# Recognition of a bacterial DUF7660 domain-containing protein by an antibody Fv

Target sequence: MGDRLFEVLEAVQDEASFVGFAELLAADRRSADSLAITLDGFQGEWANQSIADFLEAASAWATSSSFGELPGPKPSNPWQAFALFLWAGRIYE

Starting Fv: VH: QVQLVQSGAEVKKPGASVKVSCKAFGYDINIGYMHWVRQAPGQGLEWVGWIKPRKGETNYAQKFQGRVTMTRDTSISTAYMELSRLRSDDTAVYYCARTRASIPGLDIWGQGTMVTVSS VL: DIQMTQSPSSVSASVGDRVTIACRASESVEIYVNWYQQRPGKAPQLLIYAASNLHSGVPSRFSGSGSGTDFTLTINSLQPEDFATYYCQQNLKAPATFGGGTKLEIK

Predicted starting complex, target first:
Amino acid sequence: MGDRLFEVLEAVQDEASFVGFAELLAADRRSADSLAITLDGFQGEWANQSIADFLEAASAWATSSSFGELPGPKPSNPWQAFALFLWAGRIYE
Amino acid sequence: QVQLVQSGAEVKKPGASVKVSCKAFGYDINIGYMHWVRQAPGQGLEWVGWIKPRKGETNYAQKFQGRVTMTRDTSISTAYMELSRLRSDDTAVYYCARTRASIPGLDIWGQGTMVTVSS
Amino acid sequence: DIQMTQSPSSVSASVGDRVTIACRASESVEIYVNWYQQRPGKAPQLLIYAASNLHSGVPSRFSGSGSGTDFTLTINSLQPEDFATYYCQQNLKAPATFGGGTKLEIK
């Protein structure tokens, strides 16, 4: 699921494709709900479980990576950049 | 090249403390968790605990609670484990090892640090 | 604490043999069992994560299976470099307990 979801992220270019990505991300979050949270705090491929942890992780990623310049390049498309921010909320530990 | 490099061997007397360092190369130490695992001579592996370097959150095995402190300095990509009130049965090789969501096993290990506690 | 009971504690085998190592958890750990190989004098190395996933660079002769409480590591055609000690570990609940180890020796 993660690989397919990242491919959809890479195709985000406008409002419609962004909303489509967000809907798939939400479905992926719901699928993870049936899995155990491991001792490292992972639930499936999700590093962050609460809304607060998700937002905090995305923000920390944005600060520490200069919004994706590291490893870069940073997306020039703002819809794709926003999708990448949401993705960071899922995976940034 | 992703790698964890630990500080050198230590010889301590009972009652002392030891602080082992673990420096990360080739990846962002803020990603994932750093675990500490020990192995007494001729024995199996024993989990000590983990630290999440980004937040500094820790989780210790109950056996070590009160004697172990795990810290980090992310500016130098280094995690630390300090064990106090040492006794002879703390003699072991101490390993740091990381885990990540994408590989939820200890995928990279340090070389180990021998800590010998003798009177 | 979840106890991980590993069997056998040692095994003698010849190059080319198939070897199976078992690991039993004292309560369900779902799929959250990892397997490690440790050669003498070296740090452990990850072989299998999440019961059945082969870590990058690990030969395909290694495989893992199981869920719940019963797990196995299988080496299908034993090679000289496979003589080492093998550990299972659960990582569902702290403390992340290891099995007692299985020493694989050449016959």
């Amino acid at each position: 699921m993660g690989d397919r979801l990242f491919e959809v992220l890479e195709a985000v270019q406008d409002e419609a494709s962004f909303v489509g990505f967000a809907e798939l991300l939400a479905a992926d979050r719901r699928s993870a709900d049936s899995l155990a949270i491991t001792l490292d705090g992972f639930q499936g491929e999700w590093a962050n479980q609460s809304i607060a942890d998700f937002l905090e992780a995305a923000s920390a990623w944005a600060t520490s990576s200069s919004f994706g310049e590291l490893p870069g390049p940073k997306p020039s498309n703002p819809w794709q950049a926003f999708a990448l921010f949401l993705w960071a909320g899922r995976i940034y530990e | 090249q992703v790698q964890l490099v630990q500080s050198g061997a230590e010889v301590k007397k009972p009652g002392a403390s030891v602080k082992v360092s673990c420096k990360a190369f080739g990846y962002d130490i803020n990603i994932g968790y750093m675990h500490w695992v020990r192995q007494a001579p001729g024995q199996g592996l024993e989990w000590v605990g983990w630290i999440k370097p980004r937040k500094g959150e820790t989780n210790y095995a109950q056996k070590f609670q009160g004697r172990v402190t795990m810290t980090r300095d992310t500016s130098i990509s280094t995690a630390y484990m300090e064990l106090s009130r040492l006794r002879s049965d703390d003699t072991a090789v101490y390993y740091c090892a990381r885990t990540r969501a994408s590989i939820p096993g200890l995928d990279i290990w340090g070389q180990g640090t021998m800590v010998t506690v003798s009177s | 604490d979840i106890q991980m009971t590993q069997s056998p504690s040692s095994v003698s085998a010849s190059v080319g043999d198939r070897v199976t190592i078992a690991c039993r958890a004292s309560e369900s750990v779902e799929i959250y069992v990892n397997w490690y190989q440790q050669r003498p004098g070296k740090a452990p190395q990850l072989l299998i994560y999440a019961a059945s996933n082969l870590h990058s660079g690990v030969p395909s002769r290694f495989s893992g299976s199981g869920s719940g409480t019963d797990f196995t590591l299988t080496i299908n055609s034993l090679q000289p470099e496979d003589f080492a000690t093998y550990y299972c570990q659960q990582n569902l609940k702290a403390p992340a307990t290891f099995g007692g180890g299985t020493k694989l020796e050449i016959k």

The site combined a loop bearing T38, L39, D40 and F42, a helical face including E56 and A60, and the terminal residues Y92 and E93. Target residues appear without a prefix, while H: and L: mark the binder's heavy and light chains, each numbered sequentially. All structures and outcomes came from computational prediction, and none was confirmed by experiment.

## Trial 1: H:A101T

The mutation H:A101T, in CDR-H3, was predicted to destabilize the complex. Alanine had rested against F42 and hydrogen-bonded to E93 through its backbone. The threonine variant could not be placed reliably, perhaps because a branched side chain fitted poorly there.

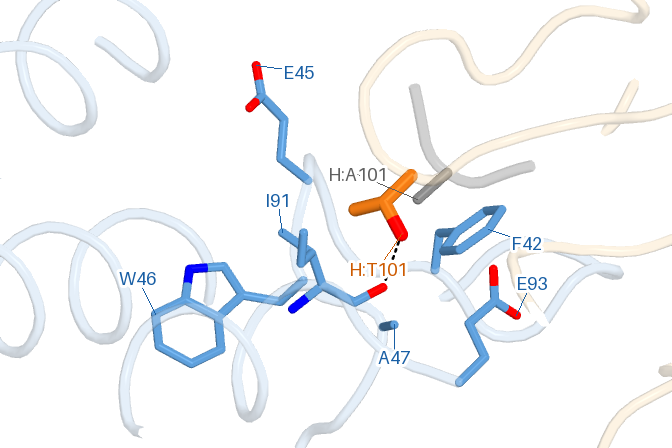
H:A101T near F42 and E93, with the old side chain in gray, the new one in orange and target residues in blue. In every panel, a dashed line is a polar contact in that particular model; only those that persist from model to model count as bonds in the text.

## Trial 2: H:A101W

Tryptophan at the same position also lowered predicted stability relative to the starting design. No dependable structure emerged, so crowding of F42 and E93 by the large indole remained a conjecture.

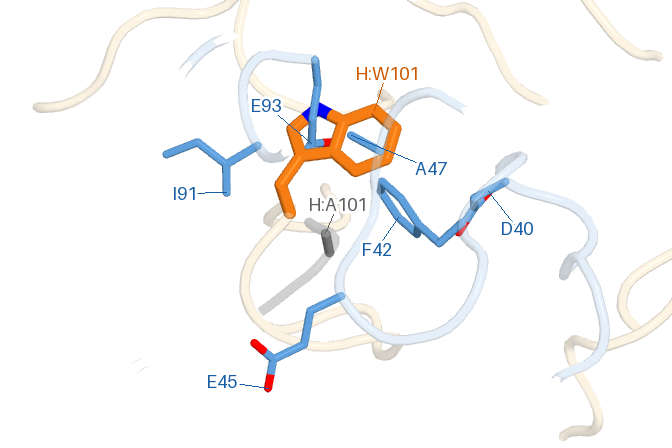
H:A101W laid onto the earlier design's pose, near D40, F42 and E93.

## Trial 3: L:N91D

In CDR-L3, L:N91D was predicted to destabilize the complex. Asparagine had packed against L39, with a hydrogen bond joining their backbones. The variant's placement was uncertain, but aspartate has nearly the same shape, which suggested that negative charge near D40 was unwelcome.

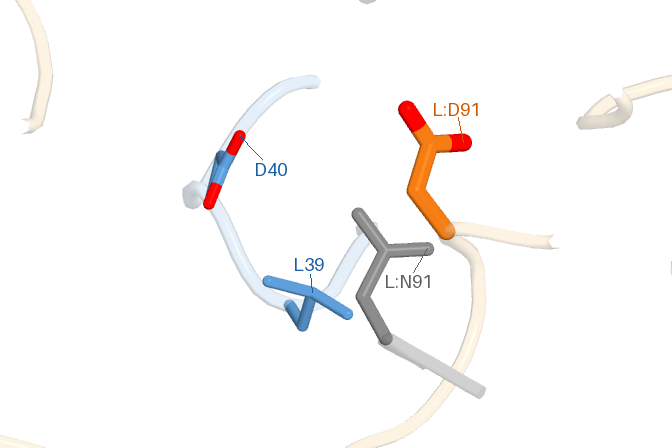
L:N91D beside target residues L39 and D40.

## Trial 4: H:A101F

H:A101F gave a less stable predicted complex, and the starting design remained the running best. No trustworthy pose showed what became of alanine's contacts with F42 and E93. As with tryptophan, the ring may have been too large.

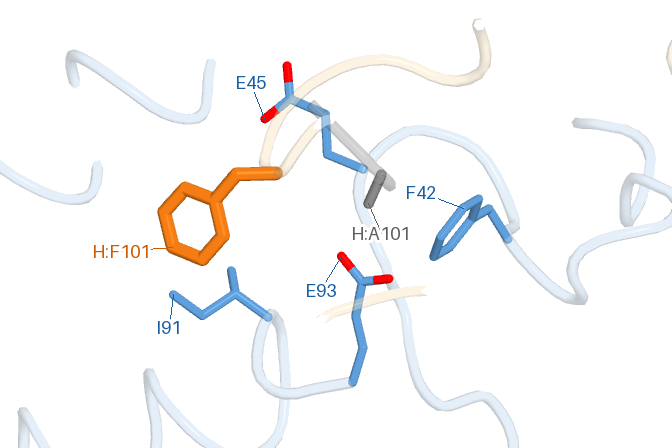
H:A101F laid onto the earlier design's pose, with F42, E45, I91 and E93.

## Trial 5: L:N91T

L:N91T left predicted stability about the same and was not kept. Threonine preserved the backbone hydrogen bond to L39 but lost the packing against it. A small, neutral, polar side chain apparently sufficed.

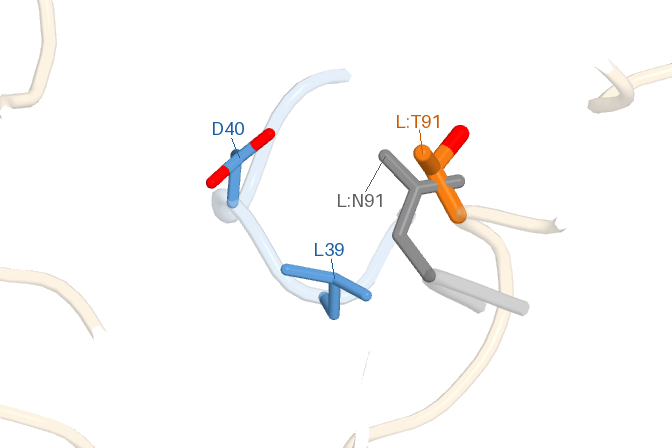
L:N91T beside target residues L39 and D40.

## Trial 6: H:R100I

The CDR-H3 mutation H:R100I made no appreciable difference to predicted stability and was set aside. Arginine had only grazed F42 and E93, and isoleucine grazed F42 alone. The neighboring H:A101 lost its backbone hydrogen bond to E93 without evident net cost.

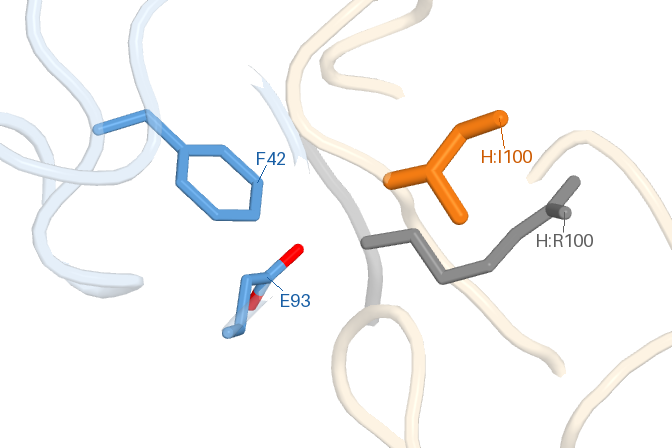
H:R100I with F42 and E93.

## Trial 7: H:A101P

H:A101P was predicted to stabilize the complex and became the running best. Proline retained the packing on F42 and extended it to E45 and A47, while giving up alanine's backbone bond to E93. Its compact ring plausibly filled a shallow space and stiffened the loop in a way that threonine and the aromatics could not.

Elsewhere, H:N30 gained packing on Y92 and a backbone bond with E93. E93 also formed a salt bridge with H:K52 but lost its bond to the H:G32 backbone.

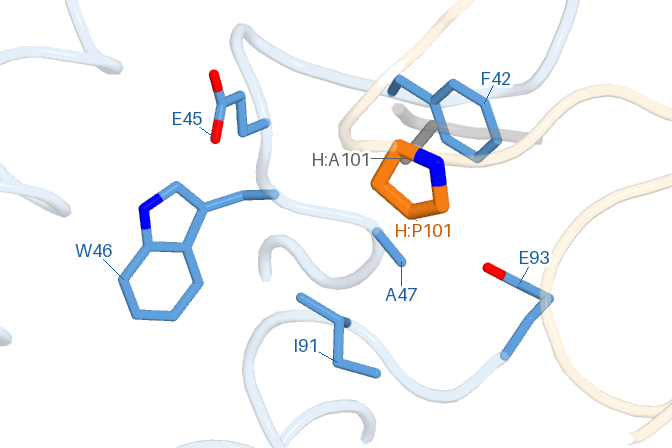
H:A101P among F42, E45, A47 and E93.

## Trial 8: H:I31Y

Added to the proline design, H:I31Y in CDR-H1 was predicted to be roughly neutral and was not retained. Isoleucine had lain against Y92, whereas tyrosine also reached I91 and hydrogen-bonded to W61. Meanwhile H:T99 exchanged a hydrogen bond to D40 for packing on F42, which may have offset the gain.

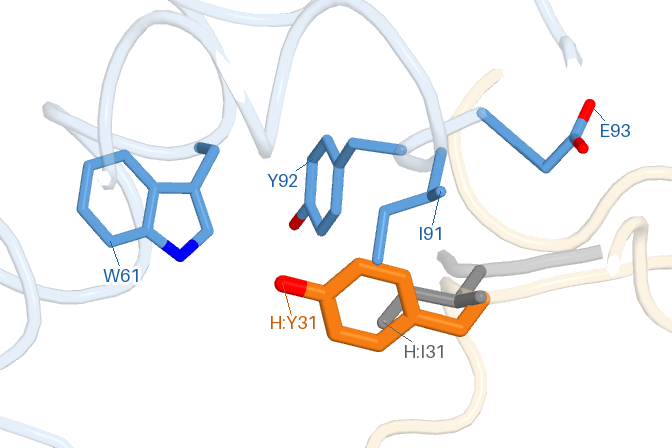
H:I31Y with W61, I91 and Y92.

## Trial 9: L:L92N

A large predicted destabilization followed L:L92N in CDR-L3. Leucine had shared a backbone hydrogen bond with L39, and the variant had no reliable pose. Since asparagine could in principle make the same bond, that contact did not explain the loss.

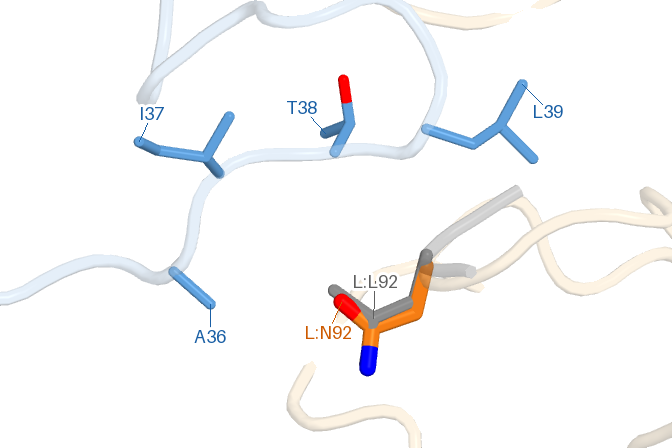
L:L92N alongside target residues A36, I37, T38 and L39.

## Trial 10: H:D28K

The charge reversal H:D28K in CDR-H1 was predicted to destabilize the complex, leaving the proline design as the running best. Aspartate had only brushed Y92, and the lysine variant could not be positioned with confidence. So slight a contact offered no clear explanation.

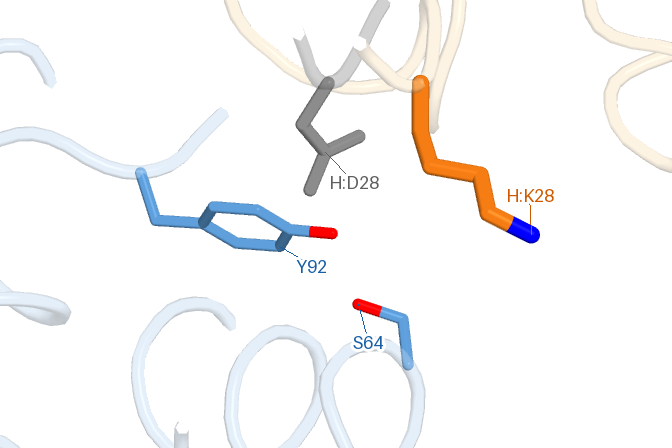
H:D28K near S64 and Y92.

## Trial 11: H:Y33H

H:Y33H, also in CDR-H1, was predicted to stabilize the complex greatly and joined H:A101P in the running best. Tyrosine had packed against D40 and F42 and hydrogen-bonded to the D40 backbone. Histidine kept these interactions and added hydrogen bonds to D40 and E93. Its smaller ring, with two nitrogens, seemed well suited to bridging two acidic residues.

H:G32 regained its backbone bond to E93, H:W50 settled against D40, and H:T99 traded its bond to D40 for packing on F42. H:K52 lost its packing and salt bridge with E93.

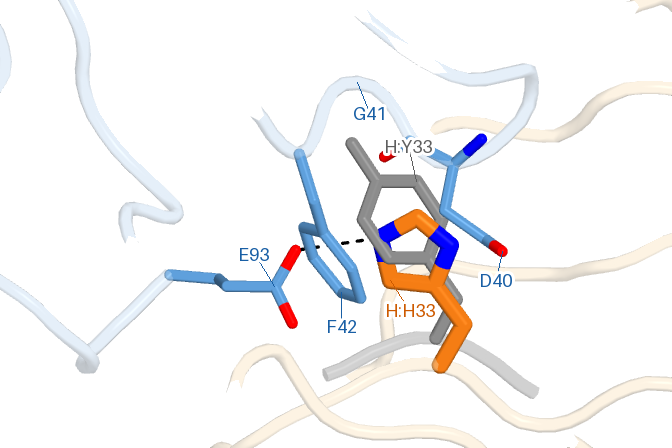
H:Y33H with D40, G41, F42 and E93.

## Trial 12: L:A96F

In CDR-L3, L:A96F was predicted to destabilize the complex severely. Alanine had made only glancing contact with L39, and the variant yielded no dependable structure. Light contact need not mean spare room, and the phenyl ring may have taken space that the target loop needed.

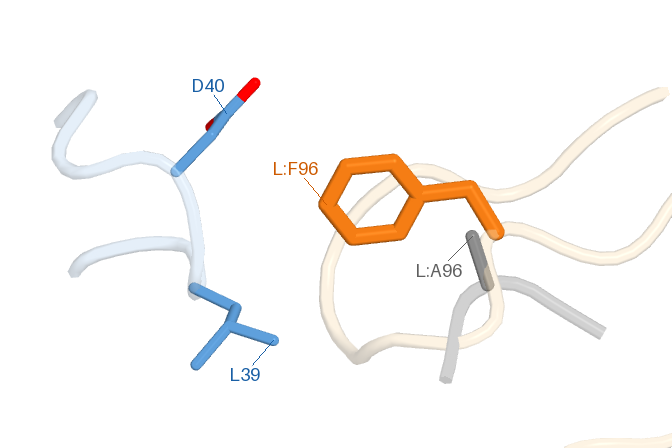
L:A96F beside target residues L39 and D40.

## Trial 13: L:Y32S

Predicted stability fell with L:Y32S in CDR-L1, so tyrosine stayed. Its ring had lain against T38, which serine scarcely reached. The short side chain probably left this part of the target loop without support.

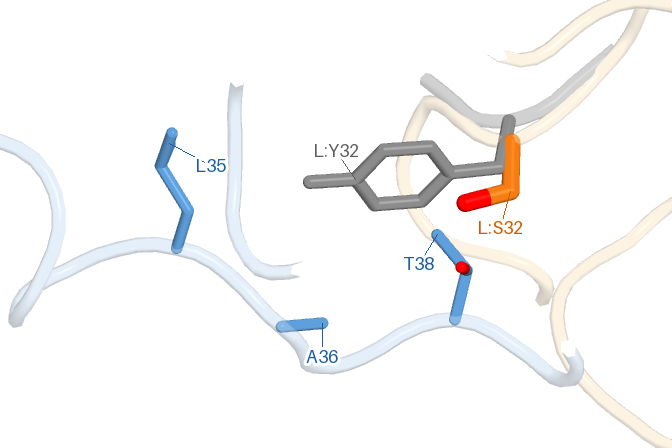
L:Y32S near target residues L35, A36 and T38.

## Trial 14: H:I31Y

On the design carrying H:A101P and H:Y33H, H:I31Y was predicted to stabilize the complex and became the running best. Here isoleucine had packed against both I91 and Y92. Tyrosine kept those contacts, hydrogen-bonded to W61 and, unlike in trial 8, also packed against it.

H:D28 gained a hydrogen bond to Y92, H:H33 gained a backbone bond to E93, and H:K52 replaced H:H33 as partner to the D40 backbone. H:R54 lost its packing on Y92. Because only H:Y33H distinguished this background from that of trial 8, the histidine appeared to let the tyrosine fit more productively.

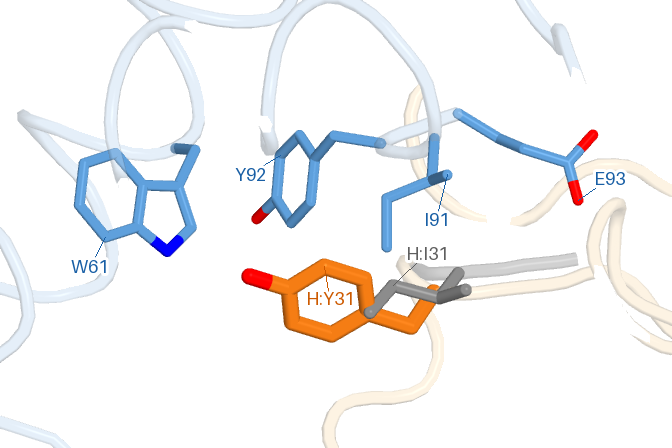
H:I31Y with W61, I91, Y92 and E93.

## Trial 15: L:N91L

L:N91L was predicted to destabilize the complex sharply. Leucine kept the backbone bond to L39 and lost the packing, but threonine had done the same without penalty. The cost more likely lay in the three hydrogen bonds just gained by H:D28, H:H33 and H:K52, all of which disappeared. New packing by H:W47 on L39, H:R54 on Y92 and H:T99 on D40 did not compensate. The bulkier, nonpolar side chain may have shifted the target across the heavy chain.

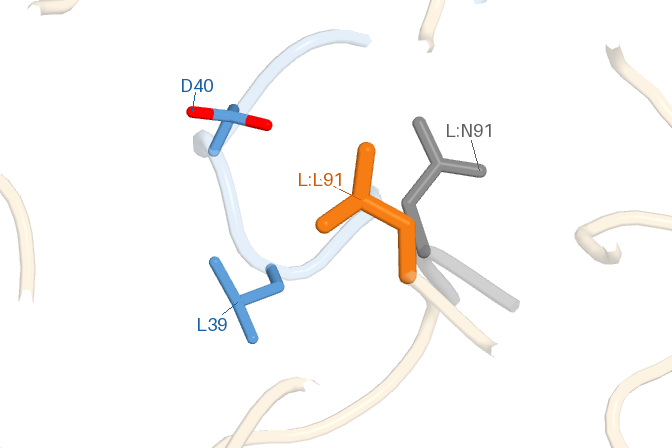
L:N91L beside target residues L39 and D40.

## Trial 16: L:K93G

The CDR-L3 mutation L:K93G left predicted stability essentially unchanged and was not adopted. Lysine and glycine both merely skimmed L39, which gained packing from H:W47 and lost it from L:N91. The lysine side chain seemed to contribute little.

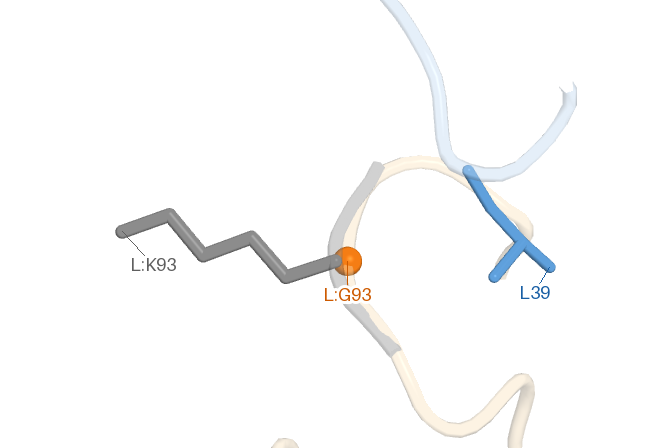
L:K93G near target residue L39.

## The design with H:I31Y, H:Y33H and H:A101P

The overall best design was that of trial 14. Its interface was modelled with confidence, and its three mutations together were predicted to stabilize the complex greatly relative to the start.

Final Fv: VH: QVQLVQSGAEVKKPGASVKVSCKAFGYDINYGHMHWVRQAPGQGLEWVGWIKPRKGETNYAQKFQGRVTMTRDTSISTAYMELSRLRSDDTAVYYCARTRPSIPGLDIWGQGTMVTVSS VL: DIQMTQSPSSVSASVGDRVTIACRASESVEIYVNWYQQRPGKAPQLLIYAASNLHSGVPSRFSGSGSGTDFTLTINSLQPEDFATYYCQQNLKAPATFGGGTKLEIK

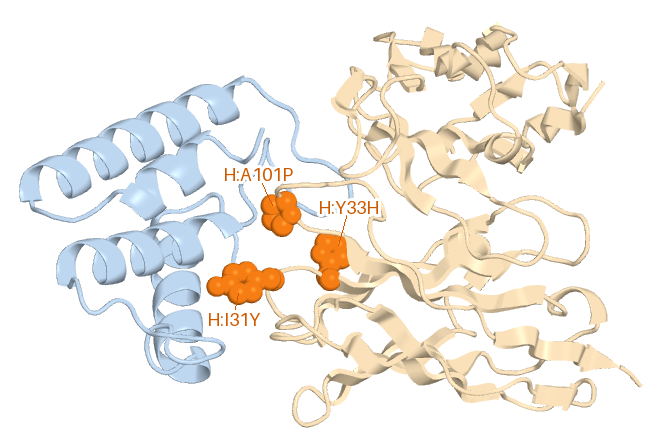
The whole final complex, with the target in pale blue, the binder in pale orange and the side chains that differ from the start as orange spheres.

## What the target wanted from a binder

The predictions favored three heavy-chain features: histidine at H:33 between the acidic D40 and E93, a compact proline at H:101 against F42, E45, A47 and I91, and, once the histidine was present, tyrosine at H:31 against W61, I91 and Y92. Around them, H:H35 and H:W50 hydrogen-bonded to the target loop, H:K52 paired with E93, and H:R54 and H:K55 paired with E56, although these positions were never varied.

On the light chain, the predictions favored holding T38 and L39 with an aromatic ring at L:32, a small neutral polar residue at L:91, leucine at L:92 and a small side chain at L:96. H:100 and L:93 each tolerated the one substitution tried. The changes to avoid were threonine or large aromatics at H:101, lysine at H:28, serine at L:32, aspartate or leucine at L:91, asparagine at L:92 and phenylalanine at L:96.